# Side-chain changes in a minibinder against a Methanoplanus GON domain protein

The starting design is a 94-residue minibinder that meets a GON domain-containing protein from Methanoplanus through three helices and nearby loops. All structures and effects on binding here come from computation, not experiment.

Target sequence: MKDSEFTSYCGLYCPDCIHFRNNHSPVAYQLKKELGRADFFKYSSVRSHPVPEYEDFDKFIAVLDRLIAHQCRYGCRKVGSCIYSGGEPCPVVRCCQEKGYSGCWECENFRDCDKFDVIRKFCGESNVKNLELIKIYGPEKWVEKRHPFYRWD

Starting binder: MDYSNLSVKEAAEYLDDNGVSPAAFMNNLGQDLLAEGLKATAENFKKLSEKDLEIAKYFVDEGLVSEDDFDFSSEYAGLAAKAAKKLIEYLKNL

The binder's first helix presents Asp16 to target Tyr29 and Lys33. Its second helix lies against the target loop carrying Arg73 and Tyr74, while its fifth meets the loop around Ser81 and Gly87. Below, changed residues belong to the binder and their contact partners to the target.

## Trial 1: Pro19 and Arg31

Binder Gly19, in a loop, grazes target Pro26 and Tyr29. Gln31, in the second helix, hydrogen-bonds to the backbone of Gln71 and Arg73. Do proline in place of Gly19 and arginine in place of Gln31 give the target a stronger partner?

Prediction: No, a far weaker one, with no reliable docking. Arginine may be repelled by target Arg73, or proline may strain the loop. The starting design stays.

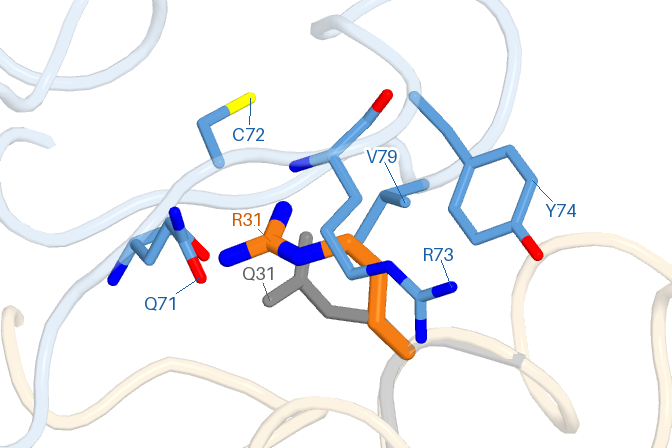
Arginine replacing Gln31, overlaid on the earlier pose near target Gln71, Arg73 and Tyr74, with the old side chain gray, the new orange and target residues blue. Only one of the repeated predictions is pictured each time, with dashes for its possible hydrogen bonds; the description keeps to bonds found in a majority of the models.

## Trial 2: Ser23 and Pro80

Binder Ala23, in the second helix, brushes target Ala69; Ala80, in the fifth, has no lasting contact. With serine in place of Ala23 and proline in place of Ala80, is binding tighter or looser?

Prediction: Tighter, and both changes are kept. Ser23 rests against target Ala69 and Pro80 against Val79. Proline may also steady the start of its helix, though either change could explain the gain.

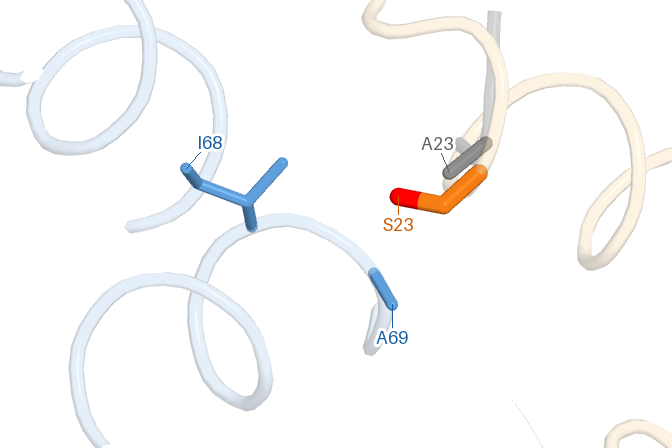
Serine replacing Ala23, beside target Ile68 and Ala69.

## Trial 3: Gln27 and Phe79

Binder Asn27, in the second helix, skims target Ala69 and Gln71. Leu79, in the fifth, packs against Ser81, Glu88 and Pro89. With glutamine in place of Asn27 and phenylalanine in place of Leu79, does the binder hold on differently?

Prediction: Yes, it loses hold, so neither is kept. Gln27 hydrogen-bonds to target Ala69's backbone, but Phe79 leaves Glu88 and Pro89 for Cys72, Cys82 and Ile83. The ring may fit leucine's site poorly.

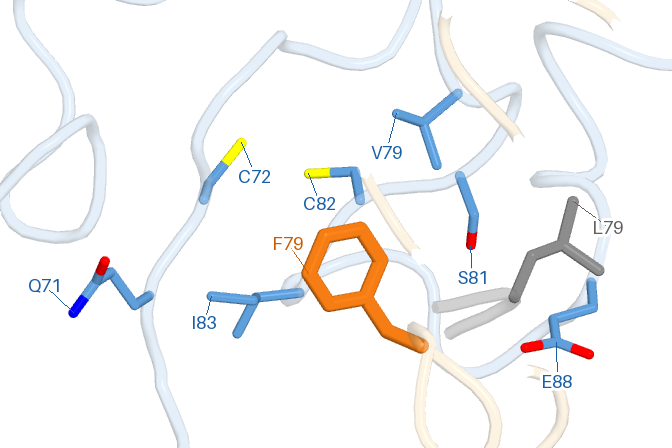
Phenylalanine replacing Leu79, among target Cys72, Ser81, Ile83 and Glu88.

## Trial 4: Val81

Binder Ala81, in the fifth helix, makes no consistent contact. Could valine in place of Ala81 weaken the interaction?

Prediction: Unlikely; it should strengthen it, and valine is kept. Val81 reaches target Ile83, probably burying hydrophobic surface that alanine is too short to cover. Binder Phe70 also settles against target Ala69 and His70.

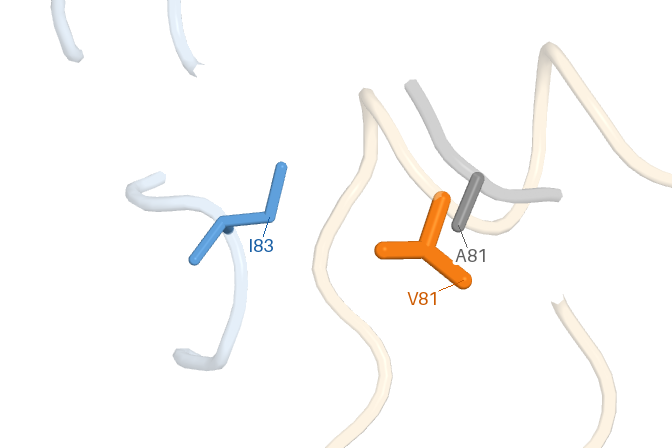
Valine replacing Ala81, beside target Ile83.

## Trial 5: Leu35 and Lys70

Binder Ala35, in the second helix, touches target Tyr74 and Lys78; loop residue Phe70 lies against Ala69 and His70. Do leucine in place of Ala35 and lysine in place of Phe70 make a stronger partner?

Prediction: No, a much weaker one, and both are dropped. Leu35 keeps the same neighbours, while Lys70 only grazes target Asp65. Losing the aromatic packing is a plausible cause, though leucine's bulk may contribute.

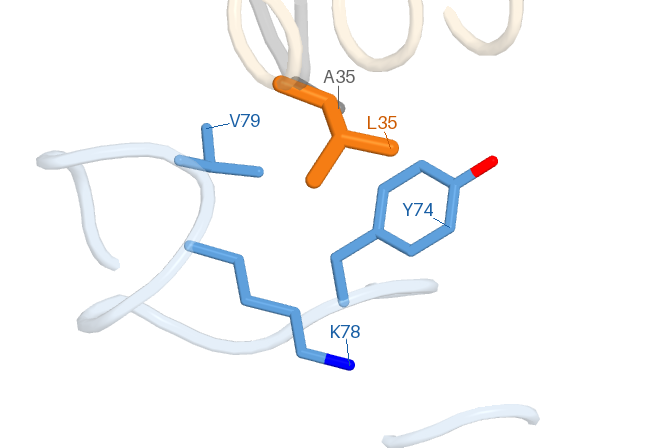
Leucine replacing Ala35, near target Tyr74, Lys78 and Val79.

## Trial 6: Val23 and Ser77

Binder Ser23 sits against target Ala69, and loop residue Ala77 lightly touches Ile83, Gly86 and Gly87. With valine in place of Ser23 and serine in place of Ala77, is binding tighter or looser?

Prediction: Looser, so neither carries forward. Val23 still meets target Ala69, and Ser77 gains a backbone hydrogen bond with Gly87. However, binder Asn27 and Phe70 lose their packing on Ala69, perhaps crowded by the branched valine.

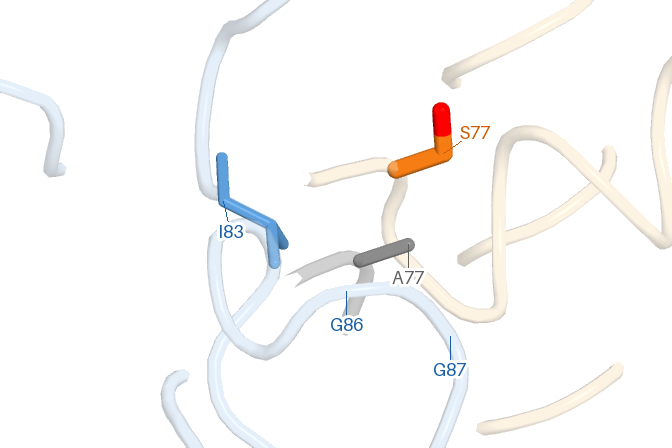
Serine replacing Ala77, near target Ile83, Gly86 and Gly87.

## Trial 7: Gln28 and Leu72

Binder Asn28, in the second helix, leans on target Arg73; loop residue Phe72 touches His70 and Tyr84. With glutamine in place of Asn28 and leucine in place of Phe72, does the hold change?

Prediction: Yes, it holds on better, and both join the best design so far. Gln28 keeps target Arg73, and Leu72 keeps only Tyr84. Binder Glu75 and Lys82 gain hydrogen bonds to the backbone of target Gly86 and Gly87 respectively. The smaller leucine may let the loop settle, but neither change is tested alone.

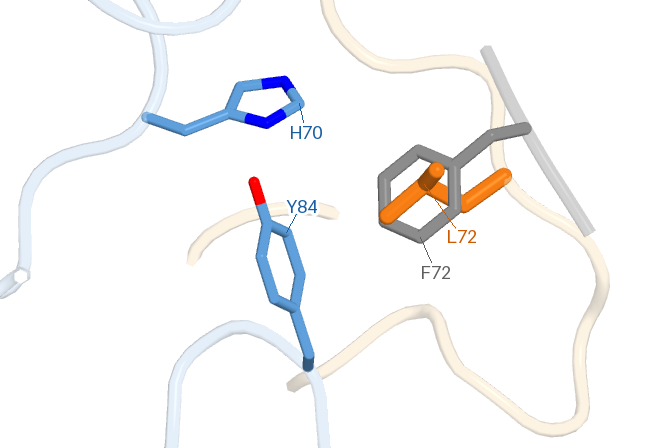
Leucine replacing Phe72, near target His70 and Tyr84.

## Trial 8: Tyr16 and Leu19

Binder Asp16 hydrogen-bonds to target Tyr29 and forms a salt bridge with Lys33; Gly19 grazes Pro26 and Tyr29. Could tyrosine in place of Asp16 and leucine in place of Gly19 weaken the interaction?

Prediction: Yes, severely; no dependable pose emerges, and both are discarded. Tyrosine cannot supply the salt bridge, and the loop may need glycine's flexibility.

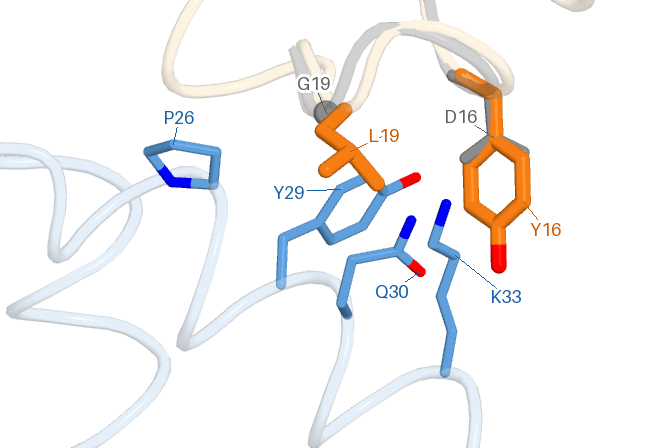
Tyrosine replacing Asp16 and leucine replacing Gly19, overlaid on the earlier pose near target Pro26, Tyr29 and Lys33.

## Trial 9: Thr20

Binder Val20, in a loop, makes only glancing contact with target Tyr29. Does threonine in place of Val20 give the target a stronger partner?

Prediction: No, a roughly equivalent one, so valine stays. The similarly shaped threonine touches Tyr29 just as lightly, suggesting that its hydroxyl matters little here.

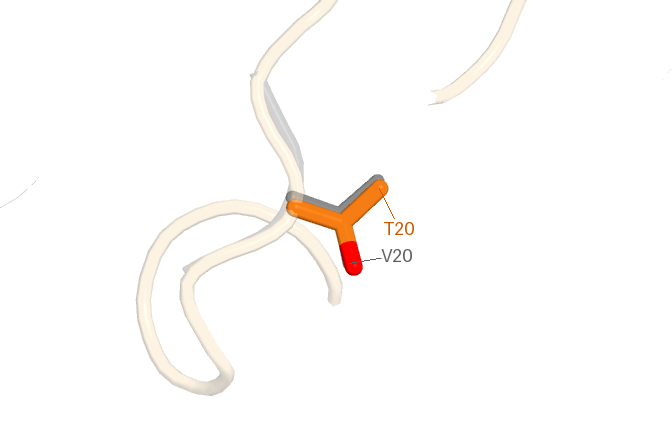
Threonine replacing Val20, with no target residue near enough to draw.

## Trial 10: Ile78 and Phe79

Binder loop residue Gly78 shares a backbone hydrogen bond with target Ile83. Leu79 nestles against Gly80, Ser81, Glu88 and Pro89, its backbone bonding to Ser81. With isoleucine in place of Gly78 and phenylalanine in place of Leu79, is binding tighter or looser?

Prediction: Far looser, and neither is kept. Ile78 lies against target Gly86 to Glu88, Phe79 turns toward Cys72, Cys82 and Ile83, and both backbone bonds disappear. The added bulk probably displaces this segment.

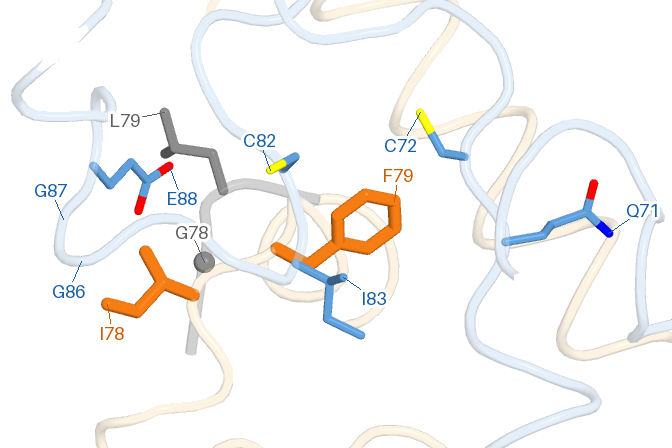
Isoleucine replacing Gly78 and phenylalanine replacing Leu79 near target Cys72, Ile83 and Gly87, with the old binder overlaid on the new pose.

## Trial 11: Tyr69 and Pro79

Binder loop residue Asp69 makes backbone hydrogen bonds with target Arg66 and His70, while Leu79 sits between Ser81 and Pro89. With tyrosine in place of Asp69 and proline in place of Leu79, does the binder hold on differently?

Prediction: Yes, it loses much of its hold, so both are dropped. Tyr69 trades those bonds for packing against target Ala69. Pro79 still touches Ser81 and Pro89 but loses Gly80, Glu88 and the bond to Ser81. Either loss could be responsible.

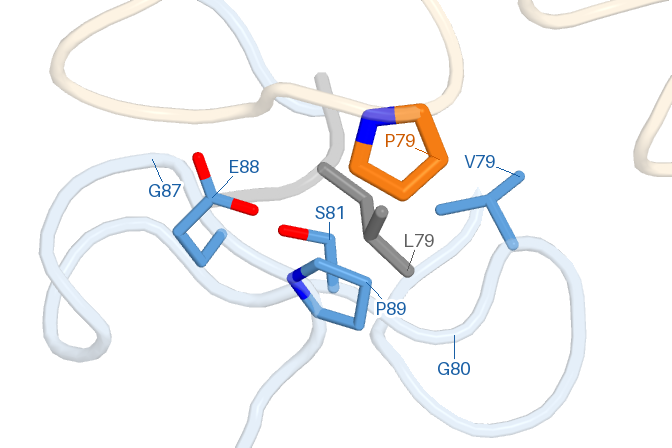
Proline replacing Leu79, near target Ser81, Glu88 and Pro89.

## Trial 12: Met24 and Asn35

In the binder's second helix, Ala24 brushes target Ser25 and Ile68, and Ala35 rests on Tyr74. Could methionine in place of Ala24 and asparagine in place of Ala35 weaken the interaction?

Prediction: Yes, greatly, and neither is retained. No trustworthy pose remains to show why, though this helix face may lack room for larger side chains.

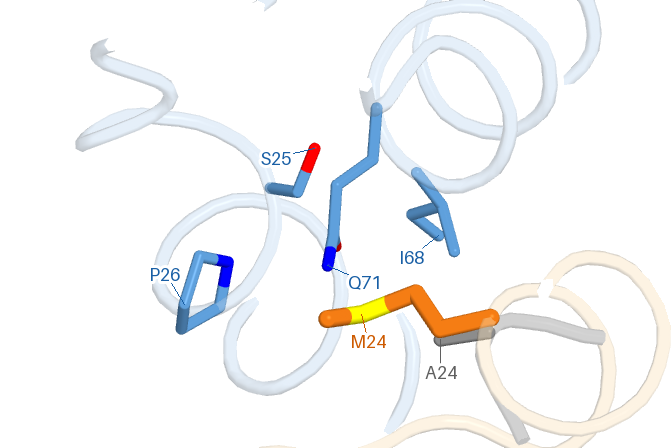
Methionine replacing Ala24, near target Ser25, Ile68 and Gln71.

## Trial 13: Asp79

Binder Leu79 packs against target Gly80, Ser81, Glu88 and Pro89. Does aspartate in place of Leu79 make a stronger partner than the best design so far?

Prediction: No, a far weaker one, so leucine stays. Asp79 keeps only target Ser81 and Glu88, putting its negative charge beside the glutamate's. Repulsion and lost hydrophobic packing probably both count.

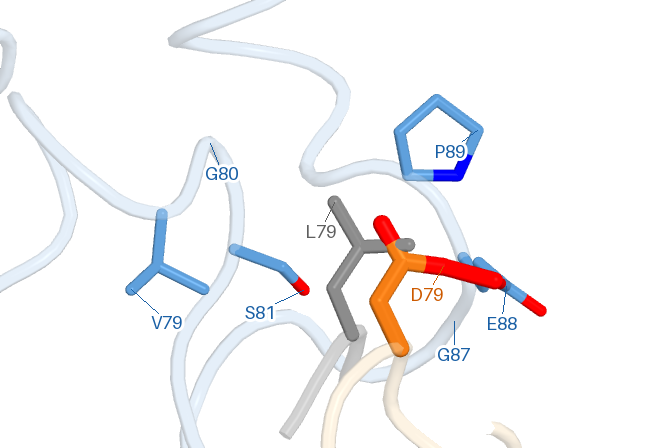
Aspartate replacing Leu79, near target Ser81, Glu88 and Pro89.

## Trial 14: Ser75

Binder loop residue Glu75 shares a backbone hydrogen bond with target Gly86. With serine in place of Glu75, is binding tighter or looser?

Prediction: Neither; affinity is about the same, and glutamate stays. Ser75 only brushes Gly86, while binder Asp32 gains packing against target Tyr74. The lost bond may be minor or offset.

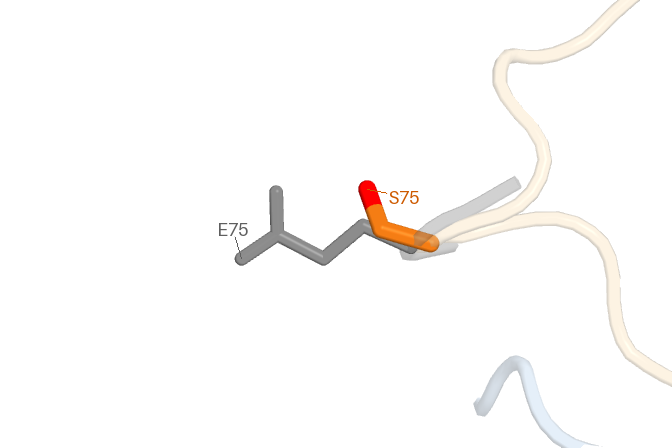
Serine replacing Glu75, with no target residue within drawing range.

## Trial 15: Glu31 and Leu82

Binder Gln31 bonds to the backbone of target Gln71 and Arg73. Lys82, in the fifth helix, bonds to Gly87's backbone and forms a salt bridge with Glu88. With glutamate in place of Gln31 and leucine in place of Lys82, does the hold change?

Prediction: Yes, it falls sharply, with no credible docking, and both are rejected. Neither new side chain can donate hydrogen bonds, and leucine forfeits the salt bridge; either could explain the drop.

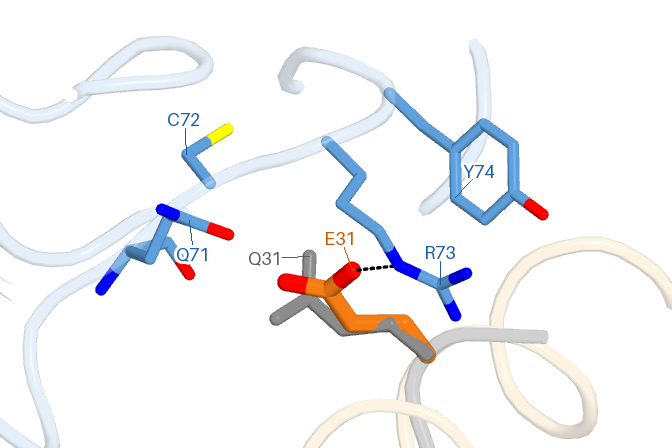
Glutamate replacing Gln31, near target Gln71, Arg73 and Tyr74.

## The final design

The best design overall comes from trial 7 and carries Ser23, Gln28, Leu72, Pro80 and Val81. It is predicted to bind far better than the starting design, with a confidently modelled interface.

Final binder: MDYSNLSVKEAAEYLDDNGVSPSAFMNQLGQDLLAEGLKATAENFKKLSEKDLEIAKYFVDEGLVSEDDFDLSSEYAGLPVKAAKKLIEYLKNL

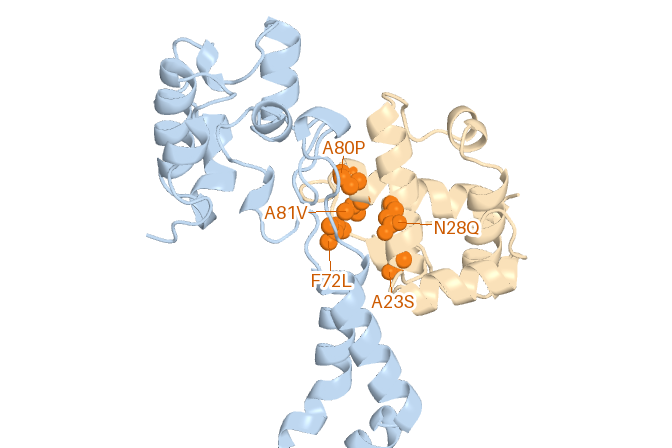
The final complex, with the target pale blue, the binder pale orange and side chains differing from the start as orange spheres.

## What this target wants

The predictions favor hydrophobic packing in the binder's fifth helix: Leu79 against target Ser81 and Pro89, Pro80 against Val79, and Val81 against Ile83. Binder Phe70 and Leu72 add packing on target His70 and Tyr84, respectively.

Around these, the favored designs keep matched polar partners: binder Asp16 with target Lys33, Asp32 with Arg73, Lys82 with Glu88, and Gln31's neutral amide with the backbone of Gln71 and Arg73. Binder positions 20 and 75 tolerate the small polar residues tried.

The predictions argue against aspartate at binder position 79. More tentatively, because the changes come in pairs, they disfavor phenylalanine or proline there, charge at 31 or 70, replacing Gly19 or Gly78, and added bulk at 24 or 35.